# Nanobody replacements against a Legionella monooxygenase

The target is the antibiotic biosynthesis monooxygenase from Legionella busanensis.

Target sequence: MTLLHISLRDRRQSLILLTLSLTRGKRVNYPRLIFNESVREGNFMSKPYTVIVILEAKLGKESELESALKAVVEPSRLEKTCLEYRLHKSIENPAQFILFENWESREKHQEHFEKSYIIELGRKLESLLNKPYQAIFASELP

Starting nanobody, numbered sequentially along the chain: QVQLQESGGGLVQAGGSLRLSCAASGNEEDLLRMGWYRQAPGKEREFVAAISHGVFRFYADSVKGRFTISRDNAKNTVYLQMNSLKPEDTAVYYCASGWGTYWGQGTQVTVSS

Predicted starting complex, target first:
């Protein structure tokens, strides 16, 4: 039985898990032959592509930078391939802001830069940043 | 390993123009941001312009409106179009990538009065 084929019909993962209600104390691990997280090729979750961005506002531009960054948070979270998108303000440096992002892949993160709201952000950043932002790319460790 | 090679420097009269090129090769992540820095005699190296993901452009205040950064992604080549050049633009111009980790050898730009 091909788990991928079954998943196709029930892309409703919830549907599959219902099959049994489950369970009490039970047992509930469905047998590994239905879910084998380590060997299911069609459902191998690549580790998220993690991006950490550090931005520093020019003196006097801190509130404007904050507003420009806030404006892209919800649209980014609505992108289907964005797994996580969180904006932070540095506790120790009021000019510094940090984005923590997880994407399905590097390629999906690259597609993010084609969005109109990101292009618009880019125009605003030209006048708001004290220096070019920094970016760190990472894979999550088990 | 990133390799960066600048070209296009030279001597030009004030008010003139030059176009610098930086041909790059290396890991895709290390080439997502490319840019230009410059160092005049007796001064620290300073930021000039950068382009990230082909989309975000950044300029030092001293060059805004006069310099334009652009990138040809198919060739992994970044350009700096420098217009309305001034004697104070005289410097060695360095291509950089990897958020400032990798540097080229530099190309001299001299702007005479």

Every structure here, and every gain, loss or tie, is computed rather than measured.

## CDR2 and its neighbouring loops

Round 1 makes the replacements L32F in CDR1 and F56V and F58P in CDR2, and comes out behind the starting design in the prediction. Neither nanobody is placed reliably on the target, so contacts cannot explain the loss.

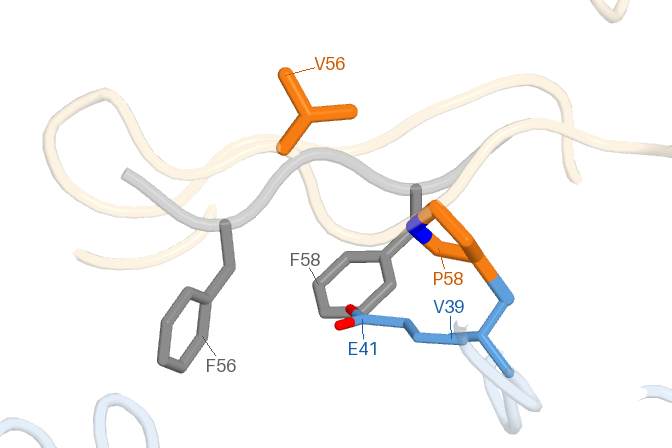
F56V and F58P with target Val39 and Glu41, the old binder overlaid on the new pose; close-ups show old side chains in gray, new ones in orange and target residues in blue. Dashes in these pictures mark polar contacts in a single prediction; a bond that most other predictions lack is treated as absent in the text.

Round 2 tries V55L and F58L in CDR2, and the variant is expected to be a weaker binder. Both positions stay hydrophobic, though one grows and the other loses its ring. The binding mode remains uncertain.

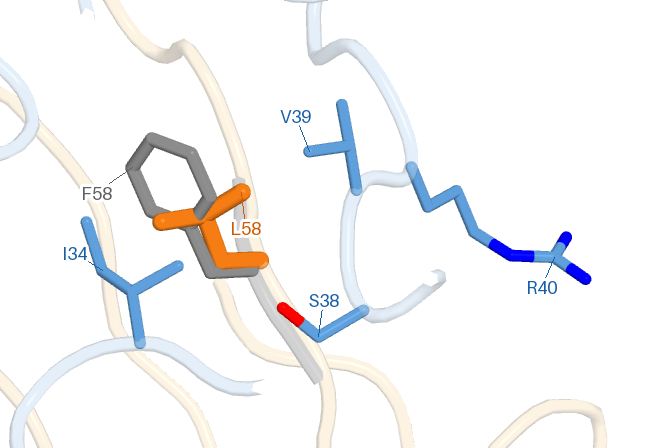
F58L with target Ile34, Ser38, Val39 and Arg40, the old binder overlaid on the new pose.

In round 3, R33N, A50R and H53D are together predicted to be about neutral. A positive charge moves from CDR1 to CDR2 and an acid is added, but no dependable interface appears.

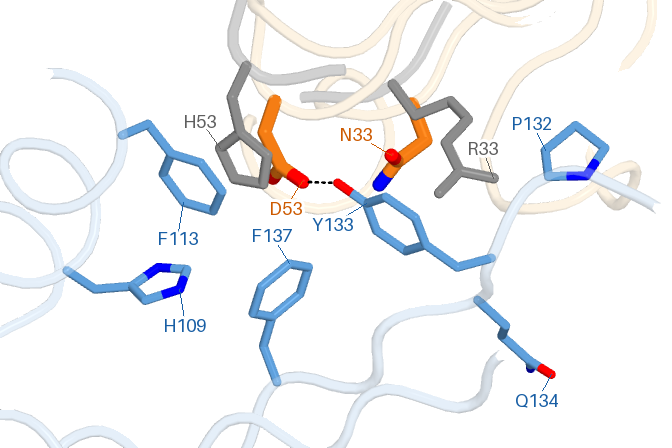
H53D and R33N with target His109, Phe113, Pro132, Tyr133, Gln134 and Phe137.

## Position 29 and the CDR2 loop

Round 4 combines E28I, E29M and F56Y, a set predicted to be deleterious. Two CDR1 acids become hydrophobic and a CDR2 ring gains a hydroxyl, without settling where the nanobody sits.

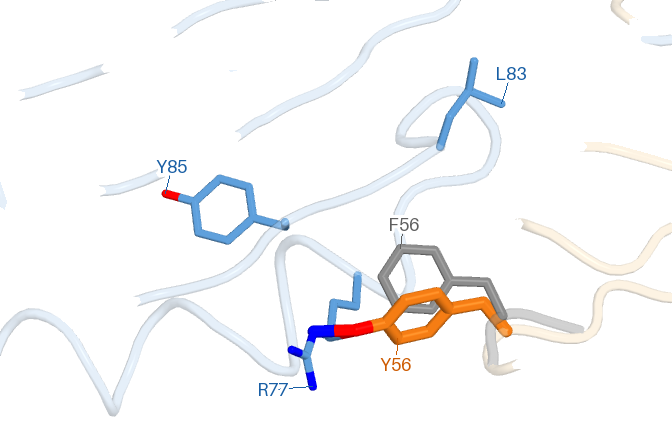
F56Y with target Arg77, Leu83 and Tyr85, the old binder overlaid on the new pose.

With E29R, F56L and R57N, the round 5 variant is predicted to bind more weakly. It reverses a charge in CDR1 and removes a ring and a charge from CDR2. Its placement is too doubtful to suggest a cause.

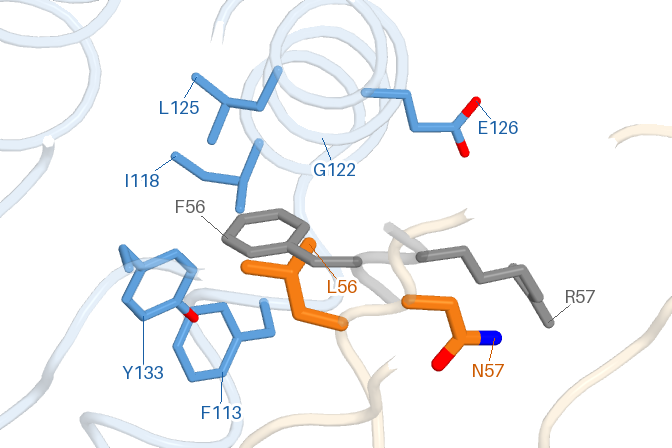
F56L and R57N with target Phe113, Ile118, Gly122, Leu125, Glu126 and Tyr133.

Round 6 brings E29Q, F56L and the CDR3 replacement W99V, and falls behind in the prediction. Two aromatic side chains are gone, and again there are no trustworthy contacts to compare. The starting sequence is still the best design so far.

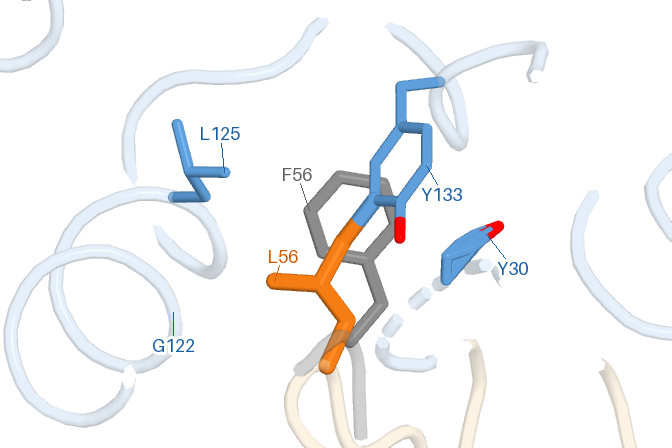
F56L with target Tyr30, Gly122, Leu125 and Tyr133, the old binder overlaid on the new pose.

Round 7 pairs E29V with S52V, and the result is predicted to bind more tightly. The nanobody now takes a well-defined position. Its Val29 rests against target Arg106 and Phe137, while Val52 meets target Tyr133. Small hydrophobic side chains plausibly suit these aromatic surfaces, although the two contributions cannot be separated. Both valines are carried forward.

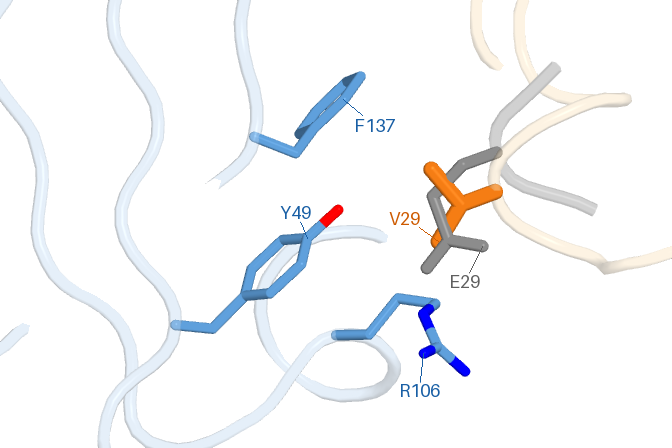
E29V with target Tyr49, Arg106 and Phe137.

Round 8 adds E28Q, R33Q and F56H, and comes out far ahead in the prediction. The binder's Phe56 lay against target Phe113, Ile118, Gly122, Leu125 and Tyr133. His56 gives up some of that packing but forms hydrogen bonds to Tyr133 and the Ile118 backbone, so a ring with polar nitrogens may suit this spot better than a purely hydrophobic one.

Gln28 still leans on target Arg106. It loses the salt bridge that Glu28 made there, but also sheds a negative charge close to target Glu107. Position 33 makes no lasting contact either way. Elsewhere, the binder's His53 trades a hydrogen bond to target Gln110 for contact with Tyr133 and Phe137, and its Phe58 reaches target Glu126. No single replacement can take the credit, and all three join the best design so far.

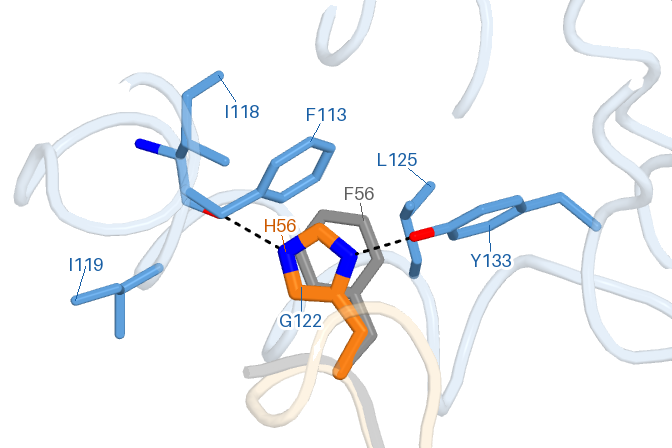
F56H with target Phe113, Ile118, Ile119, Gly122, Leu125 and Tyr133.

## CDR3 and its partners

In round 9, Y59E and W99H are predicted to be strongly deleterious. The binder's Trp99 had covered target strand residues Gln134, Ala135 and Phe137 and hydrogen-bonded to the Tyr133 backbone, while its Tyr59 touched target Glu126. The variant no longer has a clear binding mode. Histidine may be too small for the strand, and Glu59 may repel Glu126. Both replacements are dropped.

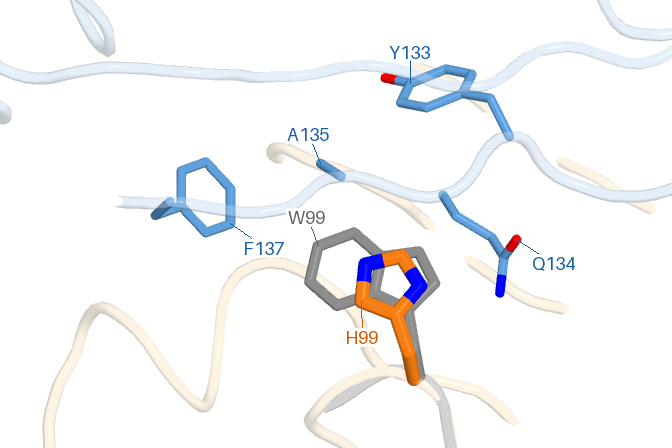
W99H with target Tyr133, Gln134, Ala135 and Phe137, the variant overlaid on the earlier design's pose.

Round 10 tests L32M, H56L and W99V, giving what is expected to be a much weaker binder, and it is set aside. Its placement is uncertain too. The nanobody's Leu32 had sat against target Phe137, and methionine is a more flexible substitute. Leucine cannot supply the side-chain hydrogen bonds of His56, and valine offers far less surface than Trp99. Any of these could contribute.

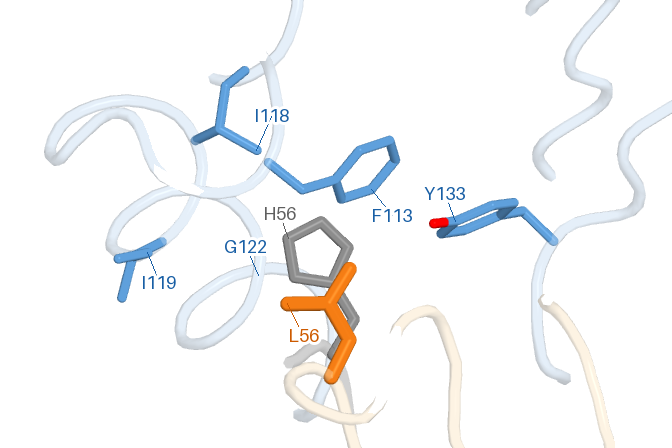
H56L with target Phe113, Ile118, Ile119, Gly122 and Tyr133.

## Positions 52 to 58 and CDR1

Round 11 makes Q28E, V52T and H56F, and lands far behind the best design so far in the prediction. Glu28 only grazes target Arg106, and Thr52 keeps the contact with target Tyr133. Phe56 regains its packing against target Ile118 and Leu125 but has neither of the histidine's hydrogen bonds. The binder's His53 also leaves Tyr133, and its Phe58 leaves Glu126, although Val29 and Trp99 pick up contacts. This largely undoes round 8 and fits the idea that polar bonds at position 56 matter, without isolating them.

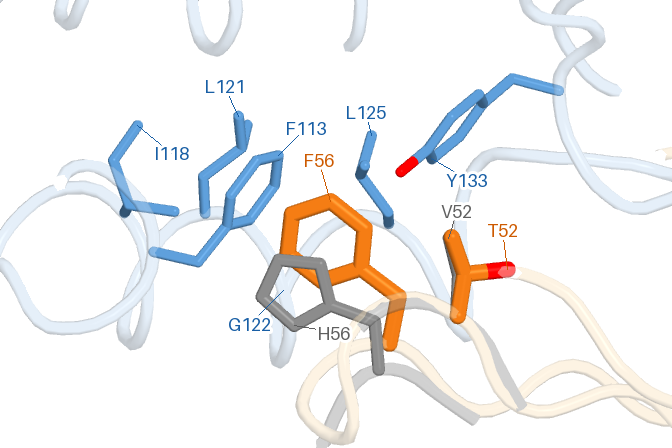
H56F and V52T with target Phe113, Ile118, Leu121, Gly122, Leu125 and Tyr133, the old binder overlaid on the new pose.

The round 12 variant, with H53V and H56W, is predicted to bind much more weakly and is not kept. His53 spanned target Phe113, Tyr133 and Phe137, whereas valine reaches only Phe113. Trp56 spreads further, onto target Ile118, Leu121 and Leu125, and keeps the hydrogen bond to the Ile118 backbone, but loses the one to Tyr133. The binder's Val55 and Phe58 lose contact with Phe113 and Glu126 respectively. The larger ring may crowd the loop, or the loss may stem from position 53.

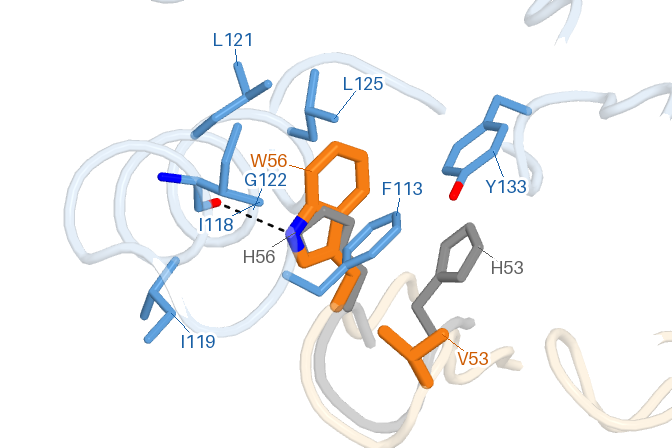
H56W and H53V with target Phe113, Ile118, Ile119, Leu121, Gly122, Leu125 and Tyr133.

Round 13 introduces H53N and F58L, a pair predicted to be highly deleterious, so neither is retained. The nanobody's Phe58 had nestled among target Leu125, Glu126, Leu129, Pro132 and Tyr133, while His53 met three aromatic side chains. Without these two rings the model finds no convincing placement, perhaps because the smaller side chains cannot cover the same surfaces.

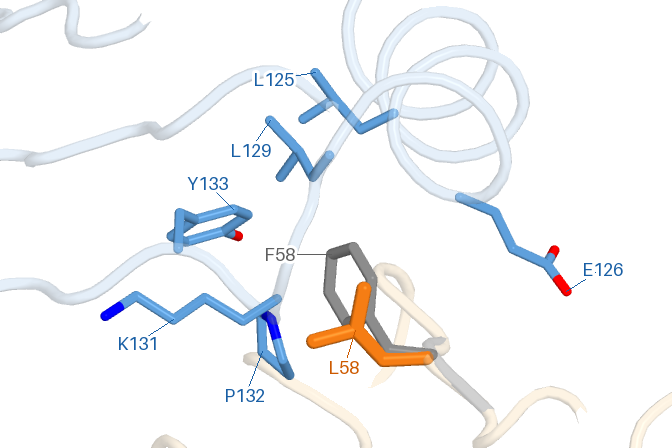
F58L with target Leu125, Glu126, Leu129, Lys131, Pro132 and Tyr133, the variant overlaid on the earlier design's pose.

Round 14 restores two starting residues with V29E and V52S, and is expected to give a weaker binder. Val29 touched target Phe137. Glu29 keeps that contact and adds packing and a hydrogen bond with target Tyr49, plus a salt bridge with Arg106. Ser52 still meets target Tyr133. These contacts do not explain the decline, though the cost of stripping water from polar groups might. The valines stay, favored as a pair here as in round 7.

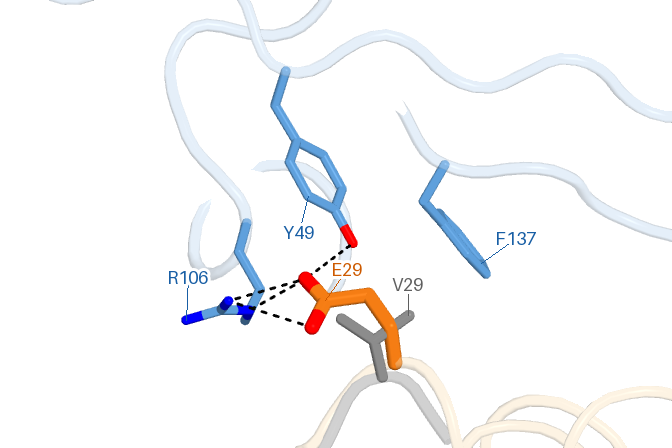
V29E with target Tyr49, Arg106 and Phe137.

In round 15, V52M and H56I come out far behind in the prediction. Met52 extends from target Tyr133 to Pro132, but Ile56 touches only Phe113 and makes neither hydrogen bond. The binder's His53 and Val55 each lose an aromatic partner. New contacts from its Ala50 and Lys64 apparently do not compensate, and the variant is discarded.

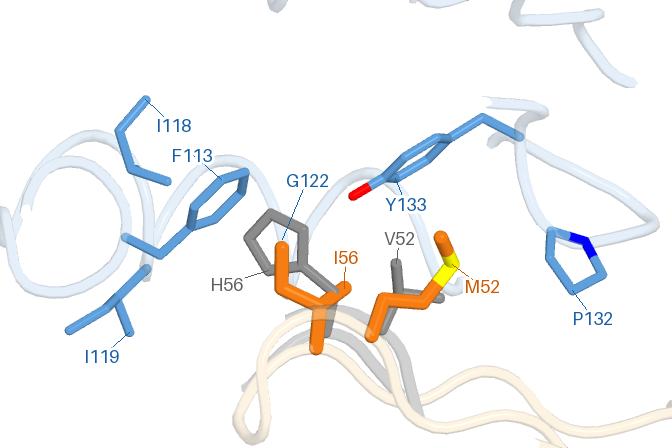
H56I and V52M with target Phe113, Ile118, Ile119, Gly122, Pro132 and Tyr133.

With V52P and R57M, round 16 is expected to yield a far weaker binder. Local contacts hardly change: Pro52 still meets target Tyr133, and position 57 still only brushes target Glu126. Further away, the binder's Trp99 loses its hydrogen bond to the Tyr133 backbone and its contact with Ala135, which Gln33 now engages. Proline may alter the CDR2 backbone and shift the nanobody, but an effect of losing Arg57 cannot be excluded.

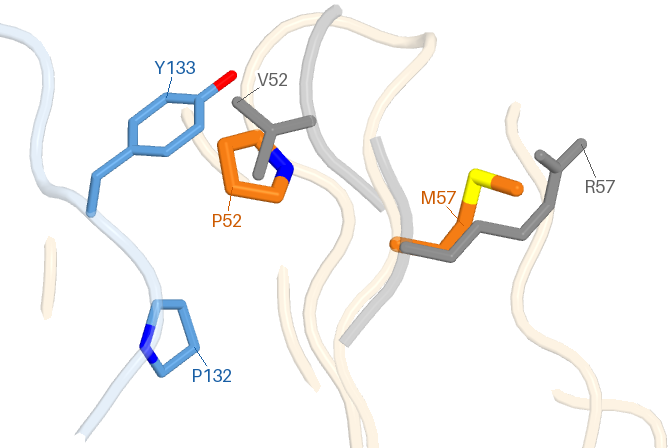
V52P and R57M with target Pro132 and Tyr133.

## The whole interface

The best design overall comes from round 8 and carries E28Q, E29V, R33Q, S52V and F56H. It has a confidently modelled interface and is predicted to bind far more tightly than the starting nanobody.

Final sequence: QVQLQESGGGLVQAGGSLRLSCAASGNQVDLLQMGWYRQAPGKEREFVAAIVHGVHRFYADSVKGRFTISRDNAKNTVYLQMNSLKPEDTAVYYCASGWGTYWGQGTQVTVSS

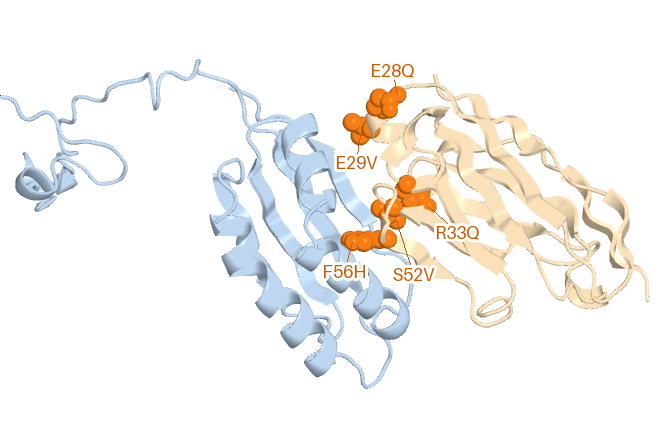
The final complex, with the target in pale blue, the binder in pale orange and side chains that differ from the start as orange spheres.

The predictions favor a binder that covers the target's Phe113, Tyr133 and Phe137, with CDR2 making most of the contacts. Because replacements always came in groups, the preference at each position is an inference.

At binder position 56 they favor histidine, a compact ring that hydrogen-bonds to both Tyr133 and the Ile118 backbone. Rings also appear to suit position 53, where histidine spans the three aromatics, and position 58, where phenylalanine fills the patch around target Leu125, Leu129 and Pro132. In CDR3, a broad tryptophan at 99 covers the target strand and bonds to the Tyr133 backbone.

Around this core, the favored binder residues are small and hydrophobic: Val29 and Leu32 against Phe137, Val52 against Tyr133, and Val55 against Phe113. Neutral Gln28 beside target Arg106 and aromatic Tyr59 beside target Glu126 occupy the edges.

The predictions argue against shrinking the rings at 53, 58 and 99, exchanging His56 for a more hydrophobic side chain, putting proline at 52, or placing acids at 28, 29 and 59. Even a modelled salt bridge to Arg106 does not guarantee a better design.